Sequence changes in a minibinder against a Polynucleobacter copper-binding protein

The target is a copper-binding protein from Polynucleobacter, or possibly one domain of it.

Target sequence: MKKFVFGILFLITSLSWAAPDWTKAQIVKVEPERHRIVLKHERIQSIDMDAMTMLFDTAPKLNLKGYKAGDQVRFQVKISDGALEVVALEKAP

Starting binder sequence: SDEKMVEVMQKISDLLDKEPDSPEEAAEIAAKVIEEIKKNGVPKFPPYPQMYIAKKIKKFLKKVLKLLLN

Co-folded model of the target and the binder:
Amino acid sequence: MKKFVFGILFLITSLSWAAPDWTKAQIVKVEPERHRIVLKHERIQSIDMDAMTMLFDTAPKLNLKGYKAGDQVRFQVKISDGALEVVALEKAP
Amino acid sequence: SDEKMVEVMQKISDLLDKEPDSPEEAAEIAAKVIEEIKKNGVPKFPPYPQMYIAKKIKKFLKKVLKLLLN
Repeated sequence: MKKFVFGILFLITSLSWAAPDWTKAQIVKVEPERHRIVLKHERIQSIDMDAMTMLFDTAPKLNLKGYKAGDQVRFQVKISDGALEVVALEKAP
Repeated sequence: SDEKMVEVMQKISDLLDKEPDSPEEAAEIAAKVIEEIKKNGVPKFPPYPQMYIAKKIKKFLKKVLKLLLN
């Protein structure tokens, strides 16, 4: 019995290493100096968010100056200060 | 429509991002935000637009508190 409990605990901690969830989107608008972006995004699977067009703040370290409206991108979000924040952004193939 | 919702969120965000120089200006900003919410609303489902606006309101209230404690 105790061996199975330790095995289950190990499996739970192993799930914390899951790969980051990337979501495809098209940029509708970008405001680099304001750290804001409007994305028409596909479903964000990790938080079960339906596809929609949404305004996001972006992490201060992200440089948005290389992006423009119409760009196809992929991005990641996290909860920051009680709201979704874009923390990773890349051009998508 | 998502387009209208984003437009309303941008208006509210722009207002709440201002740095008020006086309690009177802060009250004017708050009144404009309240009017926008009453007129256009913010969708309840999914909760993400409300979470965004709530974050901006909290940040604005911190600026007002700092102004009042000067």

Every structure and every effect on binding described here is a computational prediction, not a measurement.

1. The first change, A54->K in the binder's third helix, is predicted to help binding greatly. Neither side chain keeps steady contact with the target. Nearby, the target's M52 gains a contact with binder P49 and loses one with binder M5, but this hardly explains so large an effect. The variant becomes the incumbent, the best design so far, on which subsequent changes are made.

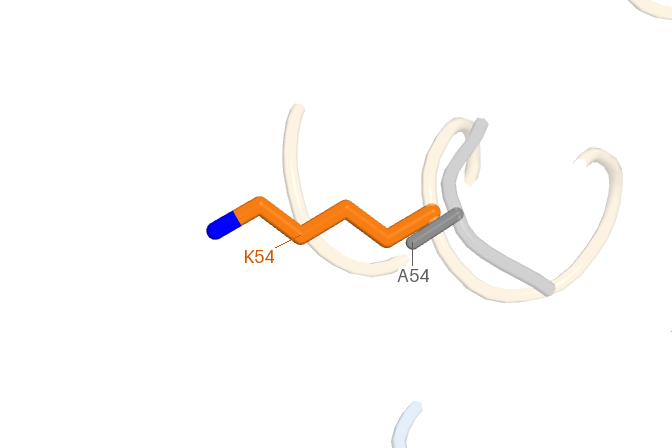
A54->K, with the old side chain gray and the new one orange; target residues, blue in these close-ups, are too distant to appear here. Throughout, dashed lines are the polar contacts of just the one model drawn; the discussion ignores those that don't recur across predictions.

2. For V6->T, Q10->K and Y48->F together, the predicted result is a severe impairment. In the incumbent, first-helix V6 rests against the target's V38, T53 and M54, and Q10 against its L55. Third-helix Y48 lies among the target's I47, M49, M54 and L84 and hydrogen-bonds to the I47 backbone. The variant cannot be placed reliably, so the three changes cannot be weighed separately.

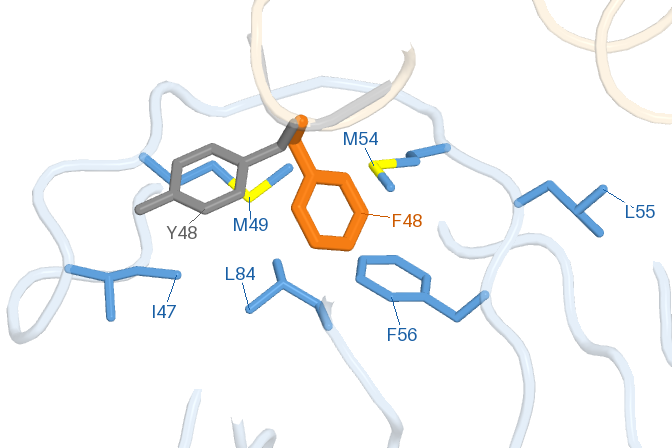
Y48->F, superimposed on the earlier pose, near target I47, M49, M54 and L84.

3. With D2->E, V6->I and M51->Y, modelled engagement falls far below the incumbent's. Binder D2 had touched the target's M52 and hydrogen-bonded to its T53 backbone, while binder M51 had met the target's A83. All three replacements are larger, so crowding is plausible, but no dependable structure emerges to show it.

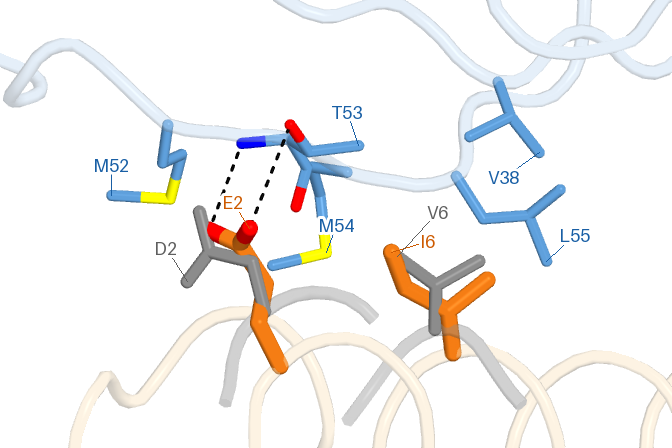
V6->I and D2->E beside target V38, M52, T53 and M54.

4. The combination V6->F, S13->D and Y48->T brings a large predicted loss of affinity. It adds bulk at binder position 6, removes the ring at 48 and replaces the serine that hydrogen-bonds to the target's R36. The variant's placement is uncertain, and any of these could be responsible.

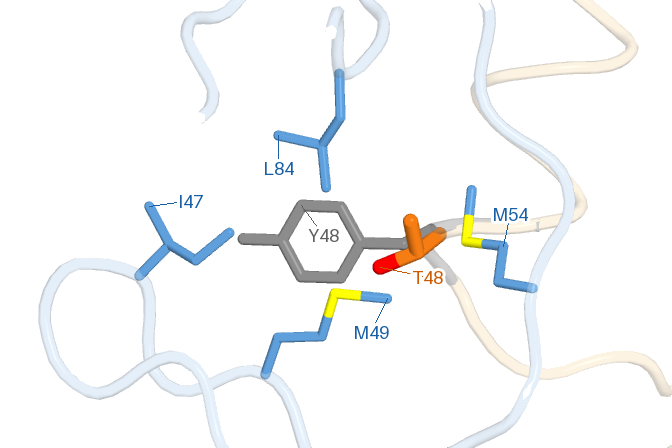
Y48->T, overlaid on the earlier pose, with target I47, M49, M54 and L84.

5. Under V8->T and Y52->F, the predicted interaction is essentially unaffected. Binder position 8 makes no lasting target contact with either residue. Third-helix Y52 lies against the target's L55, F56 and D57 and hydrogen-bonds to D57, whereas phenylalanine retains only L55. These losses carry no evident net cost in this pairing, and the incumbent stays.

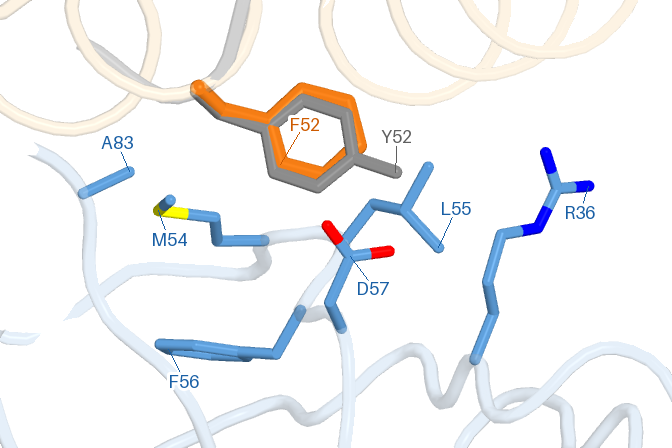
Y52->F near target L55, F56 and D57.

6. The Y52->Q variant is predicted to bind much worse. Glutamine leaves the target's L55, F56 and D57 for its M54, A83 and L84, hydrogen-bonding to the L84 backbone. Binder M51 also reaches L84, while binder Y48 loses the target's M54. The new contacts apparently cannot replace an aromatic ring lying along the target's strand.

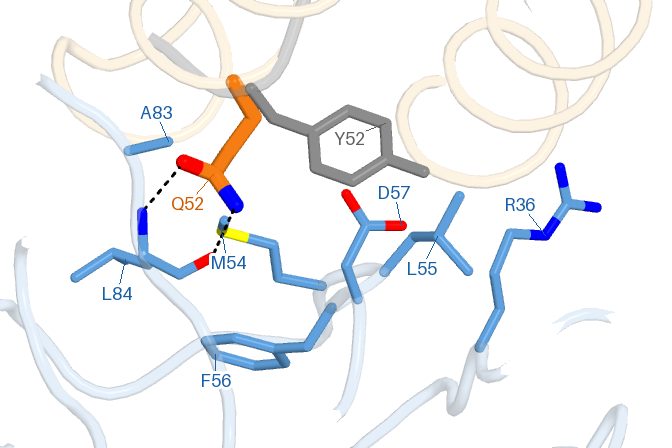
Y52->Q among target M54, L55, F56, D57, A83 and L84.

7. Introducing D2->L, D14->L and D17->Y seems, in the prediction, to hurt binding badly. On the binder's first helix, D14 had formed salt bridges with the target's R34 and R36, and D17 with R34. No credible complex is obtained. Removing both acids opposite these arginines is a likely cause, though the change at position 2 may contribute.

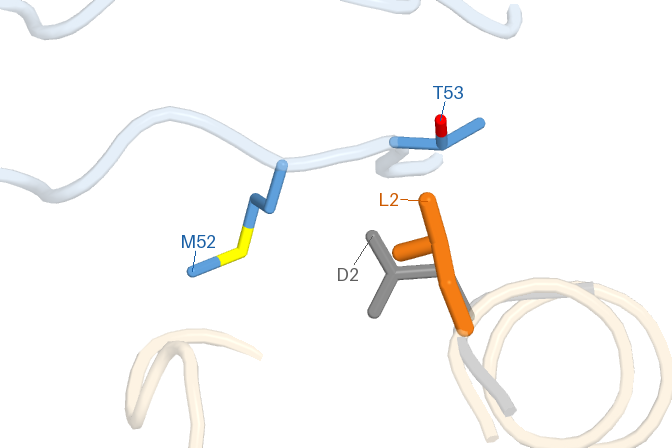
D2->L, superimposed on the earlier pose, beside target M52 and T53.

8. For Y52->F alone, the predicted result is an impairment, though a milder one than with glutamine. The ring again keeps the target's L55 and loses F56 and D57, which suggests that the tyrosine hydroxyl is useful. Why the same change is tolerated alongside V8->T in round 5 is not apparent from the contacts.

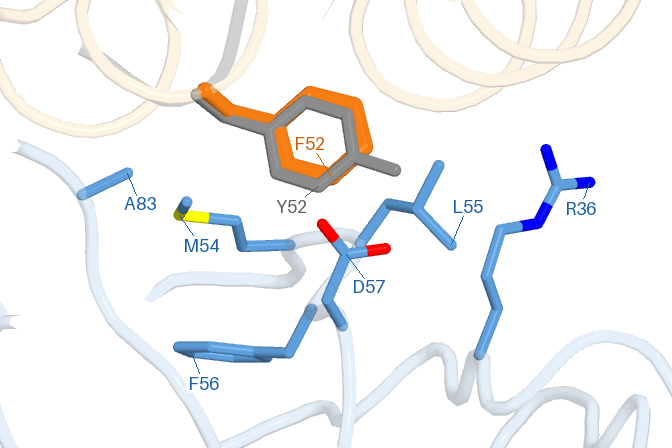
Y52->F with target L55, F56 and D57.

9. With D17->L and K55->E, modelled engagement drops sharply. Binder D17 can no longer pair with the target's R34. Third-helix K55 had hydrogen-bonded to the target's S80 backbone and touched its D81 and A83. A glutamate there may be repelled by the target's D57 and D81, but the complex is too uncertain to confirm this.

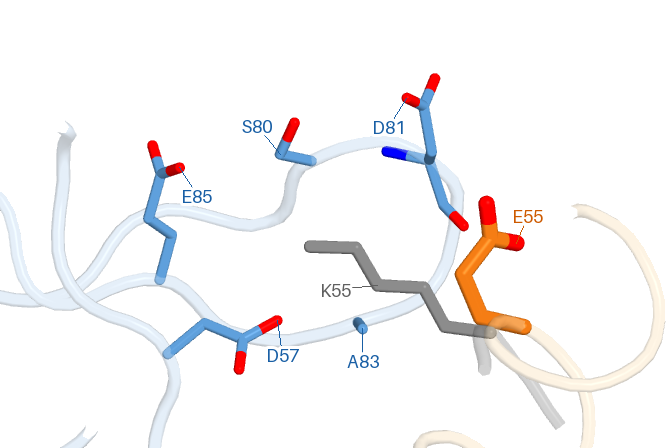
K55->E near target D57, S80, D81 and A83.

10. The single change V6->K brings a large predicted loss of affinity, with no trustworthy binding position. Valine had fitted against the target's V38, T53 and M54, and a long, charged side chain presumably suits this largely nonpolar patch poorly. Threonine, isoleucine and phenylalanine also appeared here in much weaker designs, but only lysine is tested alone.

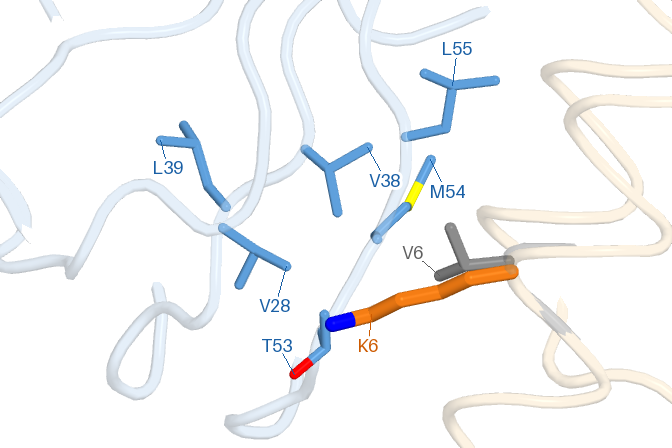
V6->K, overlaid on the earlier pose, among target V38, T53, M54 and L55.

11. Under Y48->F, Y52->L and K55->R, the predicted interaction suffers greatly. Both binder tyrosines lose the hydroxyls available for bonding to the target's I47 and D57, and position 52 also loses its ring. No reliable pose results. Rounds 6 and 8 make Y52->L a suspect without clearing the other changes.

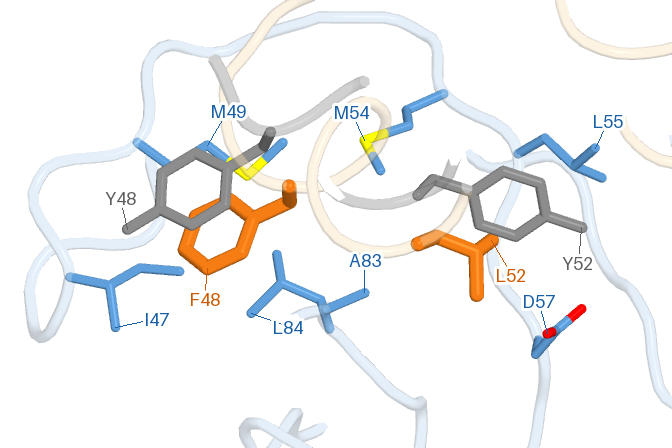
Y48->F and Y52->L, superimposed on the earlier pose, near target I47, M54, L55 and D57.

12. The variant carrying M9->Y and D14->Q is predicted to bind far worse. Binder M9 had rested on the target's M54 and L55, where a rigid ring may fit badly, and neutral glutamine cannot reproduce the salt bridges to the target's R34 and R36. Without a convincing structure, both explanations remain open.

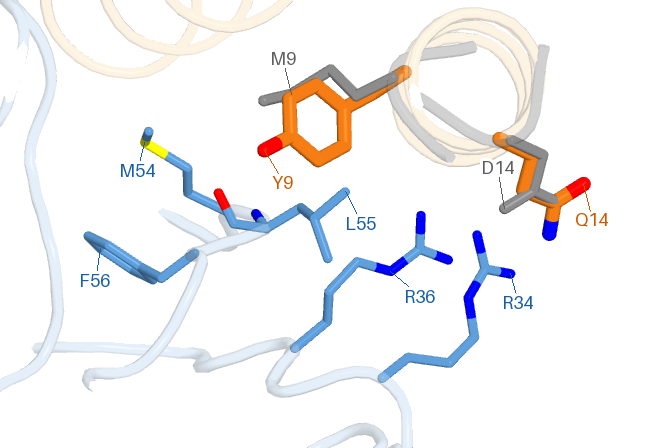
M9->Y and D14->Q, overlaid on the earlier pose, with target R34, R36, M54 and L55.

13. Making P49->F, M51->Q and K56->Y in the third helix seems to hurt computed binding severely. Binder F49 keeps proline's contacts with the target's M52 and M54, but Q51 only grazes the target's G82 and A83. Binder Y56 touches and hydrogen-bonds to the target's D57 in place of a salt bridge. Binder P46 and Y52 also lose the target's M52 and F56, respectively, suggesting a generally poorer fit.

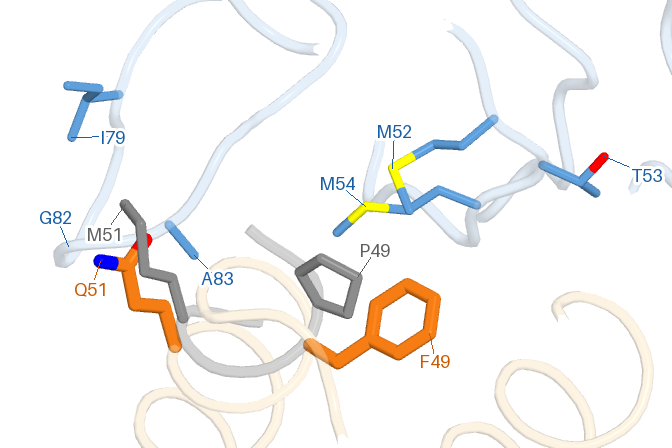
P49->F and M51->Q near target M52, M54, G82 and A83.

14. For Q10->E and Y48->H, the predicted result is an improvement. Binder E10 exchanges contact with the target's L55 for a salt bridge to its K29, although it also approaches the like-charged target E31. Binder H48 keeps the target's M49, M54 and L84 but loses I47, so that backbone hydrogen bond appears dispensable here. The new charge pair may explain the gain, but neither change is isolated. Both pass into the new incumbent.

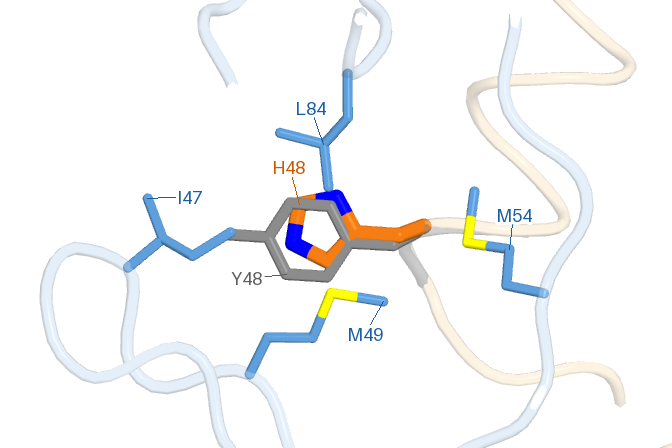
Y48->H among target I47, M49, M54 and L84.

15. With K58->R, modelled engagement is comparable to the incumbent's. The third-helix lysine had no stable target contact, whereas arginine hydrogen-bonds to the backbone of the target's D81. This added bond brings no discernible benefit on its own, and the change is not retained.

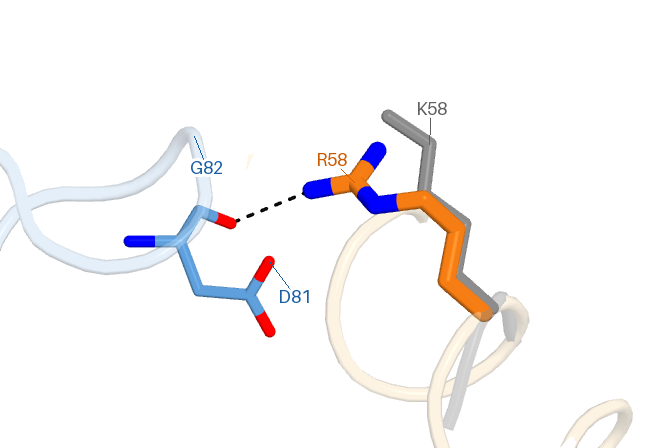
K58->R beside target D81 and G82.

16. The combination M9->Q, D17->E and K58->R brings a predicted gain in affinity. Binder Q9 gives up the target's M54, keeps L55 and hydrogen-bonds to the L55 backbone. The longer binder E17 bridges to the target's R36 as well as R34, and R58 again bonds to the target's D81. Binder E10 is also no longer close to the target's E31. Since R58 alone was neutral, the first-helix changes probably matter more, though their shares are unknown. All three enter the incumbent.

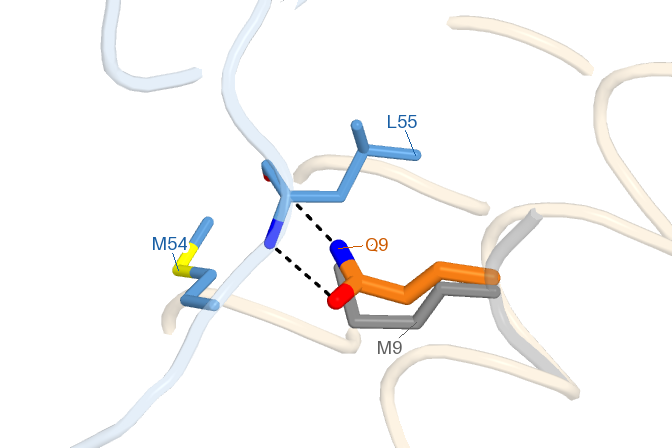
M9->Q against target M54 and L55.

17. Under D14->N and Y52->F, the predicted interaction suffers heavily. Binder N14 still hydrogen-bonds to the target's R34 and R36 but offers no charge, and binder F52 once more keeps only the target's L55. The loss exceeds that for Y52->F in round 8, hinting that the charge at 14 matters, although the background sequence now differs.

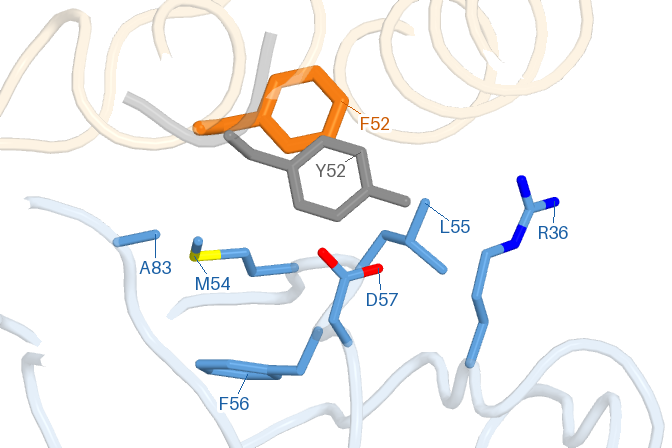
Y52->F near target R36, L55, F56 and D57.

18. The variant with E10->T, D14->V and K55->N is predicted to bind much worse. Binder T10 and V14 merely brush the target, abandoning salt bridges to its K29, R34 and R36. Binder N55 touches the target's G82 and A83 but lacks the bridge that K55 forms with target D57 in this incumbent. Binder Y52 gains a contact, while D2, P46 and M51 lose some. The combined loss of charge pairing is the likeliest explanation.

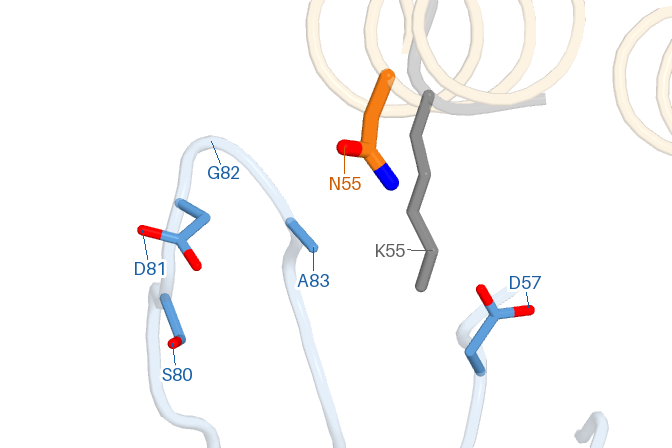
K55->N among target D57, D81, G82 and A83.

19. Introducing M5->I and S13->E seems to hurt computed binding greatly, leaving the pose unresolved. Binder M5 had only skimmed the target's M52 and T53, while binder S13 hydrogen-bonded to its R36. An acid might seem suited to arginine, but it could crowd binder D14 and E17, which already engage R36. As with S13->D in round 4, accompanying changes prevent a firm attribution.

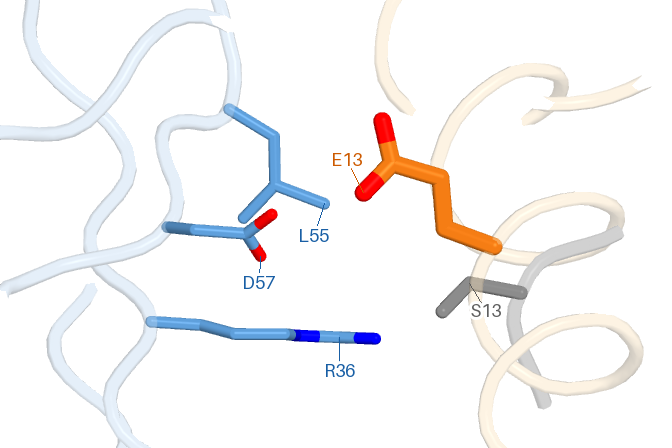
S13->E near target R36, L55 and D57.

The best design overall is the incumbent from round 16, carrying M9->Q, Q10->E, D17->E, Y48->H, A54->K and K58->R. It is predicted to bind far better than the starting design, with a confidently modelled interface.

Final binder sequence: SDEKMVEVQEKISDLLEKEPDSPEEAAEIAAKVIEEIKKNGVPKFPPHPQMYIKKKIRKFLKKVLKLLLN

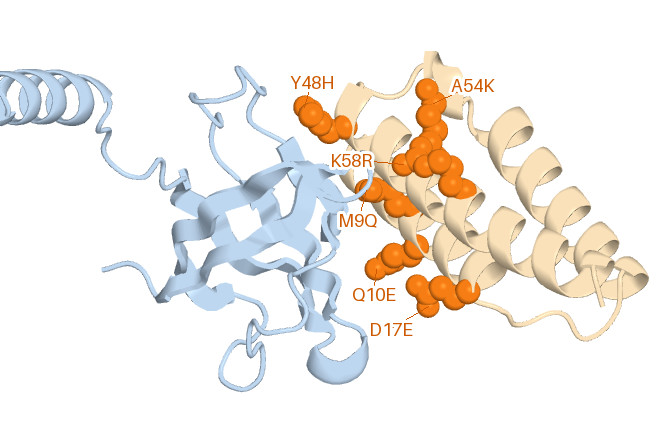
The final complex, with the target pale blue, the binder pale orange and side chains that differ from the start as orange spheres.

The predictions favor a binder that covers the target's nonpolar surface around M54 and L55 and complements the charges on either side. On the first helix, this means a small hydrophobic valine at 6, with acids at 10, 14 and 17 facing the target's K29, R34 and R36. Binder D2, Q9 and S13 supply hydrogen bonds.

On the third helix, the predictions favor tyrosine at 52, whose ring and hydroxyl together span the target's L55 to D57. Histidine or tyrosine at 48 can cover the target's M49, M54 and L84, while lysines at 55 and 56 pair with its D57. Lysine at 54 gives the largest single predicted gain, despite making no steady target contact.

The clearest things to avoid are lysine at 6 and glutamine or phenylalanine at 52. Removing the charge at 14, 17 or 55, or placing an acid at 13, also looks unfavorable, though that evidence comes only from combined changes.